Scientist: The target is a CENP-V/GFA domain-containing protein from Gammaproteobacteria: MHKGSCLCGRVRYEYSGGIDEVSMCHCKQCQKAQGSAFVAVAPILSEGFHITEGACYLKEYRASPNKSRVFCAECGSPLCSARDDRPEVKRLRLGTLGYPRAAK

The starting design is an antibody Fv: VH: QVQLVQSGAEVKETGESLNISCKVSGNTSTSFYISWVRQMPGNGLEWMGRISLSTSSTNYRPSFQGHVTISADKSTSTAYLQWRSLKASDTAMYYCARQVLFFAGSGVATDLFDIWGQGTMVTVSS VL: EIVMTQSPLTLPVTPGAPASISCRSSQSLQNSSGNSFLDWYLQKPGQSPQLLIYLASNRASGVPDRFSGSGSGTDFTLKISRVEAEDVGVYYCMQHFKGYDFGQGTRLEIK

Backbone model:
């Protein structure tokens, strides 16, 4: 069981699967979305991913008709992205992991 | 097409245990919660709690915490509402509802109770 | 817990006439983006509840356009422009900004 949150802690999530295929994305959209030279991401299964608190603070940005980028509207933290033509997978922003750190 | 099918009506006596079920059928590639909602005779709707079928995480309305148990069997896609010792005040209609995260046209997320089971009538006599 | 108060509790309506149902919350249901987390449900006689309106004013799929929702913050209204026989039932508002709380219901009747 993995747990994570946005920067302000209003949005929290759980993920019941494995996080195995970590990659560093250097594409321009990821750089702009994160304000960073790269983004640590991993594919996760949508069916195992749940917003446990703060759904009312979430917003999506449609980077293209097929691509969604989900973030906390209160603090700006990006959480994940998804493609409509691949609804079974999300790309988790690994910097959101670790809240609460002691719970497993 | 997703459907929620609940177990049949129950007639019980005070002090007995009970387990009612909500089976999710149909194909889905997204996660969701199953919420339980009580409707006492002649009264309105009352949210009791919810469970994730994928993580088994639960949330309860505080007034129901410790009075009922919400559980799930992932292998059968079934959520359960359980009493260890029924009271006459437990007489009610019980609904399960699917709770999904939905993004509106503005991009704002919201929870929807979009699909409801048919209800399970529980009658508890003294 | 957010207290949700509906009025009226019983609403008799002549067929074809408009109807209006009020819902008030004890706290604001509005996030910083101005969205109010207030939904409306209809429970027809002998049926399960069904979603009508989400985020105060958006009709759910399949809901006729004679239904409309309005309001923000703490004061909300559901309107039916022309009541039909199939609209009979109990209407509930529900907040989901913090937890989940239903109003006590408004029973719409044809007189």
């Amino acid at each position: 069981m993995h747990k994570g949150s946005c920067l302000c802690g209003r949005v929290r999530y759980e993920y019941s699967g494995g996080i195995d295929e970590v990659s560093m994305c250097h594409c321009k959209q990821c750089q702009k979305a994160q304000g960073s030279a790269f983004v640590a991401v991993a594919p996760i299964l949508s069916e195992g991913f749940h917003i446990t608190e703060g759904a009312c603070y979430l917003k999506e940005y449609r980077a293209s008709p097929n691509k969604s980028r989900v973030f906390c509207a209160e603090c700006g933290s990006p959480l994940c992205s998804a493609r409509d033509d691949r609804p079974e997978v999300k790309r988790l922003r690994l910097g959101t992991l670790g809240y609460p750190r002691a719970a497993k | 097409q997703v459907q929620l099918v609940q177990s049949g009506a129950e007639v019980k006596e005070t002090g007995e245990s009970l387990n009612i079920s909500c089976k999710v059928s149909g194909n889905t590639s997204t996660s969701f919660y199953i919420s339980w909602v009580r409707q006492m005779p002649g009264n309105g709707l009352e949210w009791m709690g919810r469970i994730s079928l994928s993580t088994s995480s639960t949330n309860y309305r505080p007034s129901f915490q410790g009075h009922v148990t919400i559980s799930a069997d992932k292998s059968t896609s079934t959520a359960y509402l359980q009493w260890r010792s029924l009271k006459a005040s437990d007489t009610a209609m019980y609904y399960c509802a699917r709770q999904v995260l939905f993004f509106a046209g503005s991009g704002v997320a919201t929870d929807l109770f979009d699909i409801w089971g048919q209800g399970t009538m529980v009658t508890v006599s003294s | 817990e957010i207290v949700m108060t509906q009025s009226p509790l019983t609403l008799p309506v002549t067929p074809g006439a408009p109807a209006s149902i009020s819902c008030r919350s004890s706290q604001s249901l509005q996030n910083s983006s101005g969205n109010s987390f207030l939904d409306w449900y209809l429970q027809k006689p002998g049926q399960s509840p069904q979603l009508l309106i989400y985020l105060a004013s958006n009709r759910a799929s399949g809901v006729p356009d004679r239904f409309s929702g309005s309001g923000s913050g703490t004061d909300f209204t559901l309107k039916i422009s022309r009541v039909e026989a199939e609209d009979v039932g109990v209407y509930y508002c529900m907040q989901h900004f913090k937890g989940y709380d239903f109003g006590q219901g408004t029973r719409l009747e044809i007189k």

How does it sit?

Colleague: Every structure and outcome here is computed, with no affinity measured. H: and L: mark the antibody's heavy and light chains, each numbered sequentially; unprefixed residues are the target's. CDR-H1 and CDR-H2 gather around His50, hydrogen-bonding to the backbone of its strand. CDR-H3 runs along the Leu58 to Glu60 strand, while the light chain meets helical Cys56 and Glu74 in a loop.

Scientist: Take H:p.Ser31Tyr with H:p.Arg50Tyr. In CDR-H1, H:Ser31 lies against Glu47 and His50 and hydrogen-bonds to Phe49's backbone; in CDR-H2, H:Arg50 bonds to Thr52's backbone. Is predicted binding up, down or flat?

Colleague: Down, sharply. H:Tyr50 still bonds to Thr52. H:Tyr31 spreads over Phe49, His50, Ile51 and Lys90 but loses the backbone bond. A bulky ring may suit that spot poorly, though either mutation could be responsible.

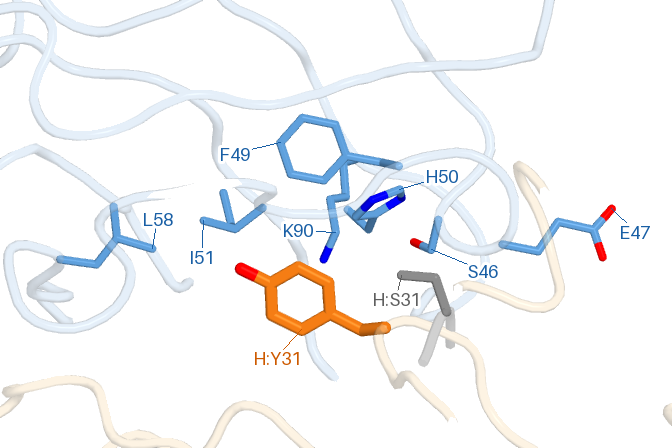
H:p.Ser31Tyr near Phe49, His50 and Lys90, with the old side chain gray, the new one orange and target residues blue. These views use one predicted model apiece and draw its polar contacts as dashes; only those that persist from model to model count as bonds in the text.

Scientist: H:Ser29 touches Glu88, and L:Ser32 in CDR-L1 hydrogen-bonds to Glu74. How would you describe the predicted impact of H:p.Ser29Thr with L:p.Ser32Asn?

Colleague: Negligible, most likely, so the baseline stays. H:Thr29 lets go of Glu88, while L:Asn32 keeps the Glu74 bond and adds packing. Both loop contacts may be forgiving, or the changes may cancel.

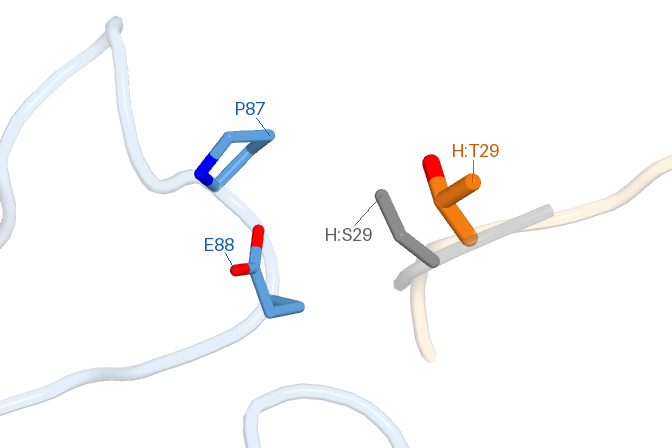
H:p.Ser29Thr beside Pro87 and Glu88.

Scientist: What's the verdict on H:p.Ser31Thr, H:p.Tyr33Phe and H:p.Val108Tyr? H:Ser31 has its Phe49 bond, H:Tyr33 rests on His50 and bonds to Ile51's backbone, and H:Val108 in CDR-H3 grazes Leu58 and Lys59.

Colleague: Unfavourable, with much weaker predicted binding. H:Thr31 and H:Phe33 keep their packing and H:Tyr108 leans on Lys59, but the Phe49 and Ile51 bonds vanish. Phenylalanine lacks tyrosine's hydroxyl, and packing alone probably cannot replace those polar anchors.

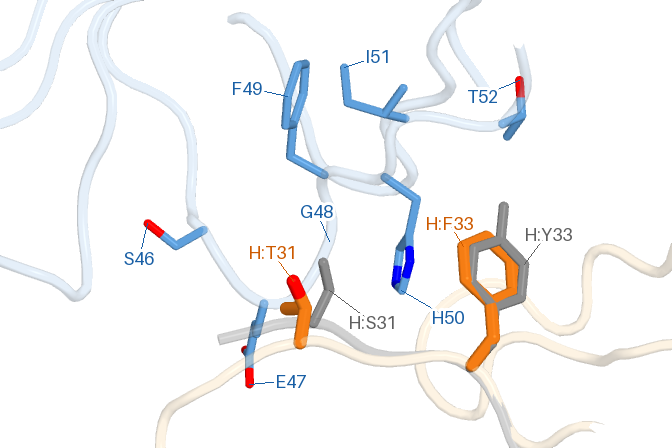
H:p.Ser31Thr and H:p.Tyr33Phe beside Glu47, Phe49, His50 and Ile51.

Scientist: H:p.Tyr33Thr replaces that same tyrosine at His50 and Ile51, and H:p.Ser106Ala changes a CDR-H3 residue that skims Lys59. Up, down or flat?

Colleague: Far down in the prediction, with no reliable placement on the target. Threonine has a hydroxyl but presumably lacks the reach to use it here. There are no contacts to confirm that.

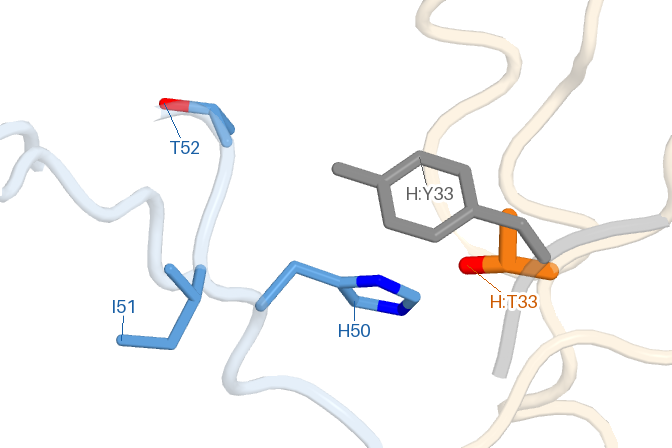
H:p.Tyr33Thr, laid onto the baseline's pose, near His50, Ile51 and Thr52.

Scientist: H:Leu101 brushes Ile51, Ala55 and Leu58. H:Ala109 pairs backbones with Leu58 and sits against it, and L:Phe37 covers Cys56. What's the impact of H:p.Leu101Ile, H:p.Ala109Phe and L:p.Phe37Asp?

Colleague: Strongly negative, most likely, and the modelled complex is too uncertain to read. A ring could crowd the backbone pairing, and aspartate is a poor cover for cysteine, but the causes can't be separated.

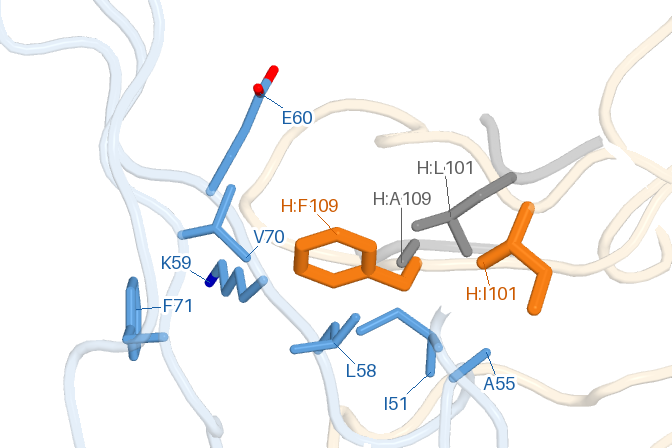
H:p.Ala109Phe and H:p.Leu101Ile, laid onto the baseline's pose, near Ile51, Ala55 and Leu58.

Scientist: And the verdict on H:p.Thr55Val with L:p.Ser33Leu? H:Thr55 in CDR-H2 touches Met1 and hydrogen-bonds to Glu14; L:Ser33 just reaches Ala73.

Colleague: Neutral. Predicted binding is about unchanged, as is the baseline. H:Val55 gives up the Glu14 bond and nestles against Met1, Ser16 and His50, while L:Leu33 settles on Ala73. That bond seems dispensable, or the new packing offsets it.

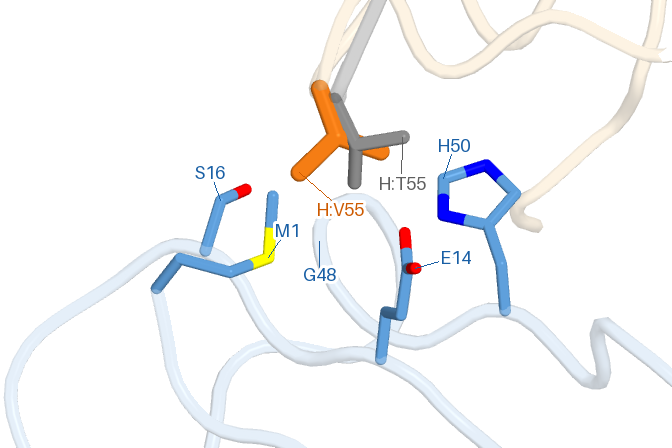
H:p.Thr55Val among Met1, Glu14, Ser16 and His50.

Scientist: H:Ser54 hydrogen-bonds to His50 and Glu47's backbone, and H:Gly107 pairs backbones with Glu60. Where do H:p.Ser54Asp and H:p.Gly107Ser send predicted binding?

Colleague: Steeply down, without a trustworthy pose. Aspartate would bring negative charge close to Glu47, and serine may resist a backbone shape that glycine allows. Either is plausible.

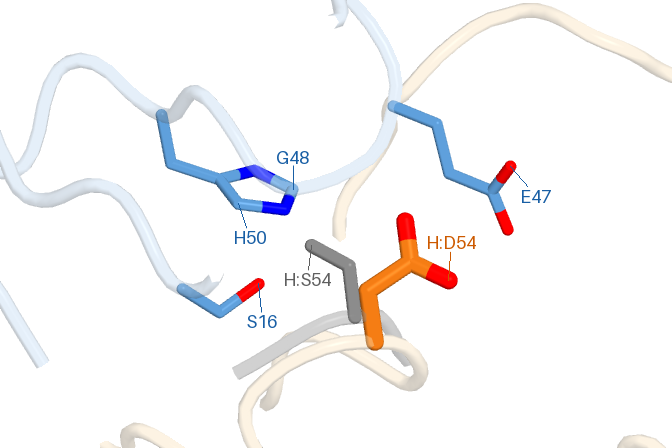
H:p.Ser54Asp near Glu47, Gly48 and His50.

Scientist: How would you describe H:p.Ser31Glu, H:p.Thr55Ile and L:p.Ser32Thr together? The original residues bond to Phe49, Glu14 and Glu74, respectively.

Colleague: Negative, the prediction suggests. H:Glu31 stays on His50 and forms a salt bridge with Lys90, but loses Phe49. H:Ile55 swaps Met1 and Glu14 for Ser16, Gly48 and His50, and L:Thr32 still holds Glu74. I suspect the salt bridge is a poor trade for the backbone bond.

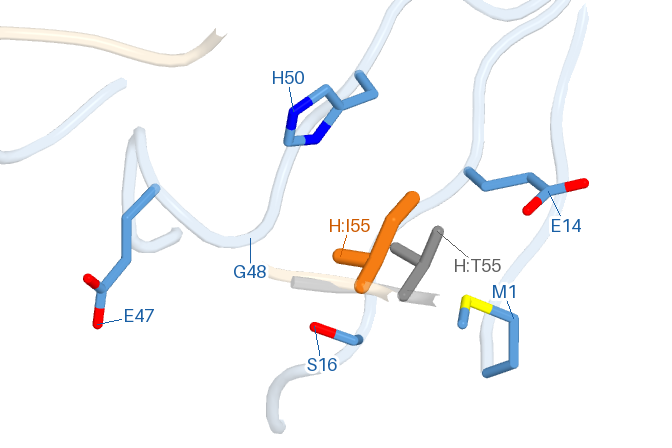
H:p.Thr55Ile near Glu14, Ser16, Gly48 and His50.

Scientist: What's the verdict on H:p.Ser54Thr with H:p.Asp111Glu? H:Ser54 bonds to Glu47 and His50, and H:Asp111 in CDR-H3 hardly reaches Ala55.

Colleague: Favourable: predicted binding improves, and this becomes the baseline. H:Thr54 loses the His50 bond but keeps the one to Glu47's backbone and now packs against that residue. The longer H:Glu111 rests on Ala55, and H:Leu101 closes onto Leu58. A little extra carbon probably tightens the fit, though neither mutation earns sole credit.

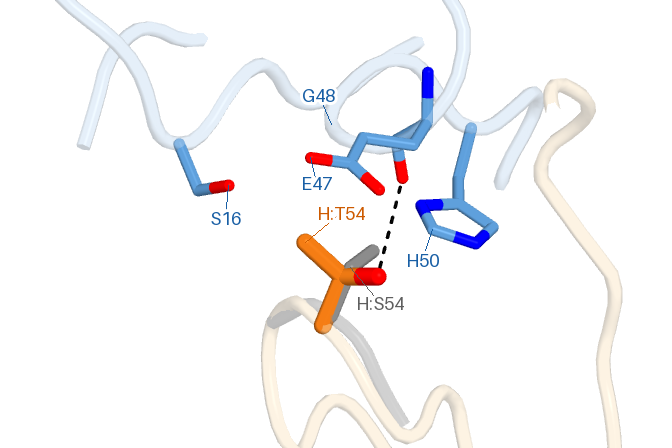
H:p.Ser54Thr beside Glu47, Gly48 and His50.

Scientist: From there, take H:p.Ser52Ala, H:p.Thr58Ala and H:p.Val100Ile. H:Ser52 touches and hydrogen-bonds to His50; the other two have no lasting target contact. Up, down or flat?

Colleague: Up in the prediction, so all three join the baseline. H:Ala52 lies against His50 without the bond, and H:Ala58 and H:Ile100 remain clear of the target. The contacts don't explain the gain, although they suggest His50 can do without that hydroxyl.

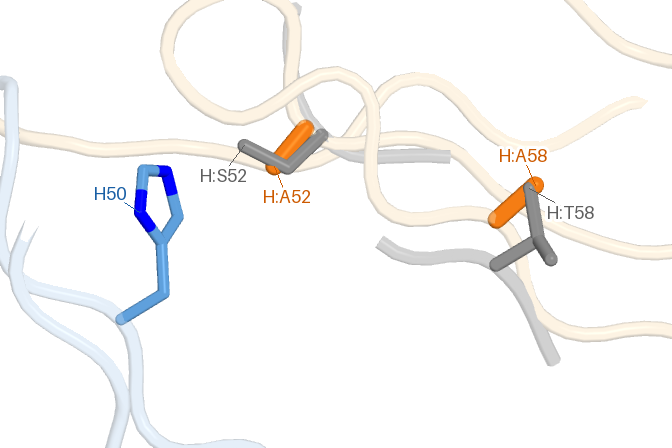
H:p.Ser52Ala and H:p.Thr58Ala, with the target's His50.

Scientist: In this baseline, H:Thr55 rests on Met1 and Ser16, and H:Ser29 on Glu88. What impact is expected from H:p.Ser29Gln with H:p.Thr55Arg?

Colleague: Negligible, most likely, and neither is kept. H:Arg55 stays on Met1 and forms a salt bridge with Glu14, while H:Ser57 loses its Glu14 bond. H:Gln29 leaves Glu88, H:Thr30 engages Glu47 and Pro87, and H:Ser31 loses its packing but retains the Phe49 bond. Gains and losses appear to balance.

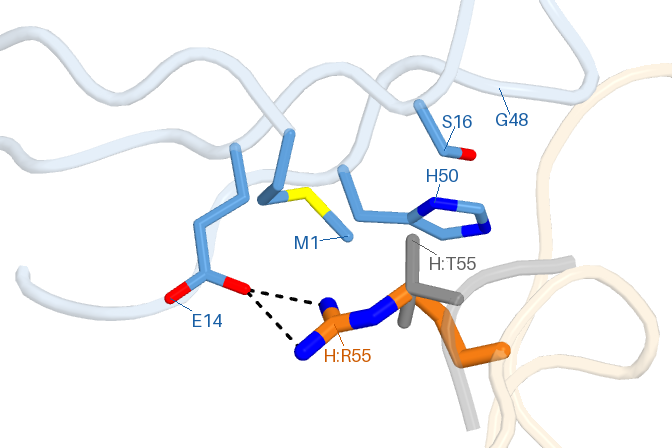
H:p.Thr55Arg near Met1, Glu14 and Ser16.

Scientist: Your verdict on H:p.Tyr33Leu with H:p.Ala109Asp? The tyrosine holds His50 and Ile51, and the alanine holds Leu58.

Colleague: Unfavourable, with far weaker predicted binding and no dependable pose. Leucine's side chain cannot hydrogen-bond to Ile51, and aspartate would put a charge against greasy Leu58. Both strands may suffer at once.

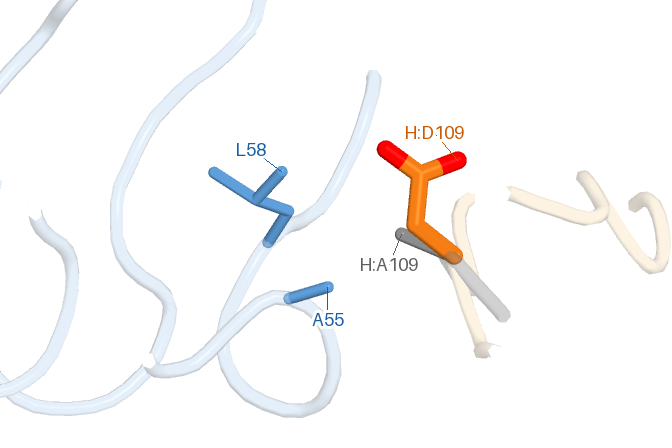
H:p.Ala109Asp beside Ala55 and Leu58.

Scientist: H:p.Thr55Ser trims the side chain on Met1 and Ser16, and H:p.Ala109Gly removes the methyl on Leu58. Up, down or flat?

Colleague: Flat, as predicted binding goes, so the baseline stands. H:Ser55 falls out of contact, H:Thr54 switches its bond from Glu47 to Ser16, and H:Ser57 releases Glu14. H:Gly109 keeps the backbone pairing, and H:Phe103 picks up Leu58. The pairing probably matters more than the methyl.

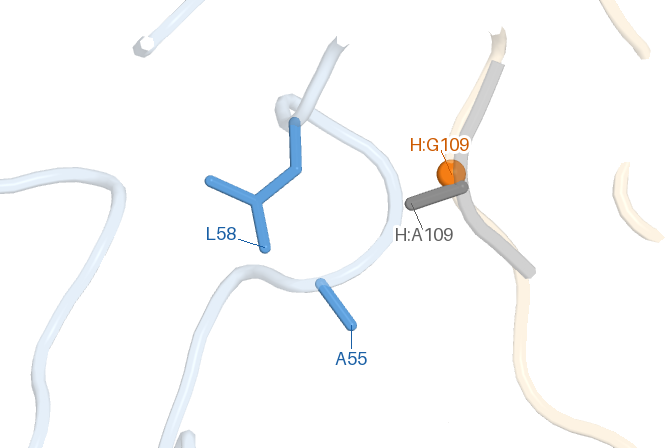
H:p.Ala109Gly beside Ala55 and Leu58.

Scientist: What about the impact of H:p.Ser31Ile, H:p.Phe32Tyr and H:p.Val108Pro? H:Ser31 contacts Glu47, Phe49 and His50, H:Phe32's backbone bonds to His50, and H:Val108 grazes Leu58 and Lys59.

Colleague: Strongly negative in the prediction. H:Tyr32 and H:Pro108 preserve the old contacts, H:Thr55 gains Gly48, and H:Ser106 bonds to Arg62's backbone. But H:Ile31 disengages. Losing the Phe49 bond is again the likely cost, though proline could also strain CDR-H3.

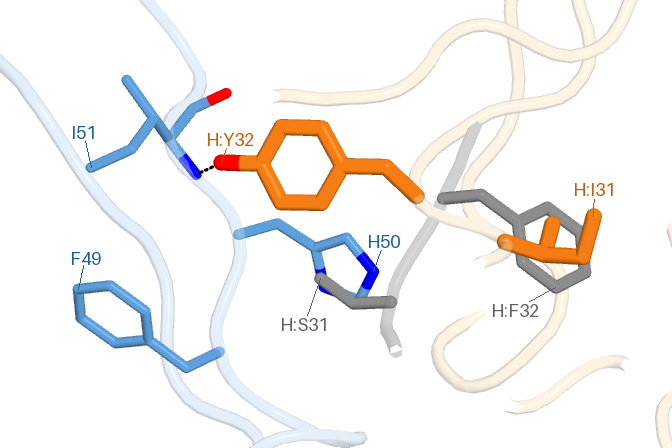
H:p.Ser31Ile and H:p.Phe32Tyr near Phe49, His50 and Ile51, with the old binder laid onto the new pose.

Scientist: Which design comes out best overall?

Colleague: The one carrying H:p.Ser52Ala, H:p.Ser54Thr, H:p.Thr58Ala, H:p.Val100Ile and H:p.Asp111Glu. It is predicted to bind far better than the start, with a confidently modelled interface. Its sequence is: VH: QVQLVQSGAEVKETGESLNISCKVSGNTSTSFYISWVRQMPGNGLEWMGRIALTTSSANYRPSFQGHVTISADKSTSTAYLQWRSLKASDTAMYYCARQILFFAGSGVATELFDIWGQGTMVTVSS VL: EIVMTQSPLTLPVTPGAPASISCRSSQSLQNSSGNSFLDWYLQKPGQSPQLLIYLASNRASGVPDRFSGSGSGTDFTLKISRVEAEDVGVYYCMQHFKGYDFGQGTRLEIK

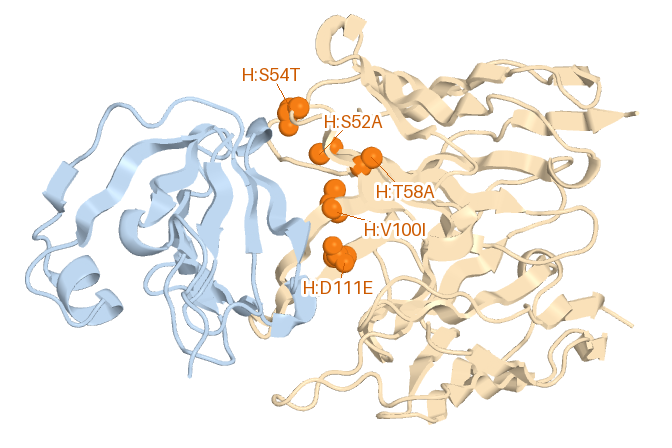
The whole final complex, with the target pale blue, the binder pale orange and side chains that differ from the start as orange spheres.

Scientist: So what does this target want from a binder?

Colleague: The predictions favour hydrogen bonds to the backbone of two strands. Along Phe49 to Thr52, that means small, polar H:Ser31, the ring and hydroxyl of H:Tyr33, and a long donor such as H:Arg50. Along Leu58 to Glu60, it means H:Gly107 and alanine or glycine at H:109, with H:Phe103 packing alongside. The light chain's phenylalanines cover Cys56.

Around those anchors, the predictions favour modest adjustments: alanine at H:52 against His50, threonine at H:54 against Glu47, and glutamate at H:111 reaching Ala55. H:29 and H:55 look tolerant, with little to gain. They argue against replacing H:Ser31 or H:Tyr33, bulk or charge at H:109, and aspartate at H:54 or L:37. Every design changes several residues, so each of these preferences remains an inference.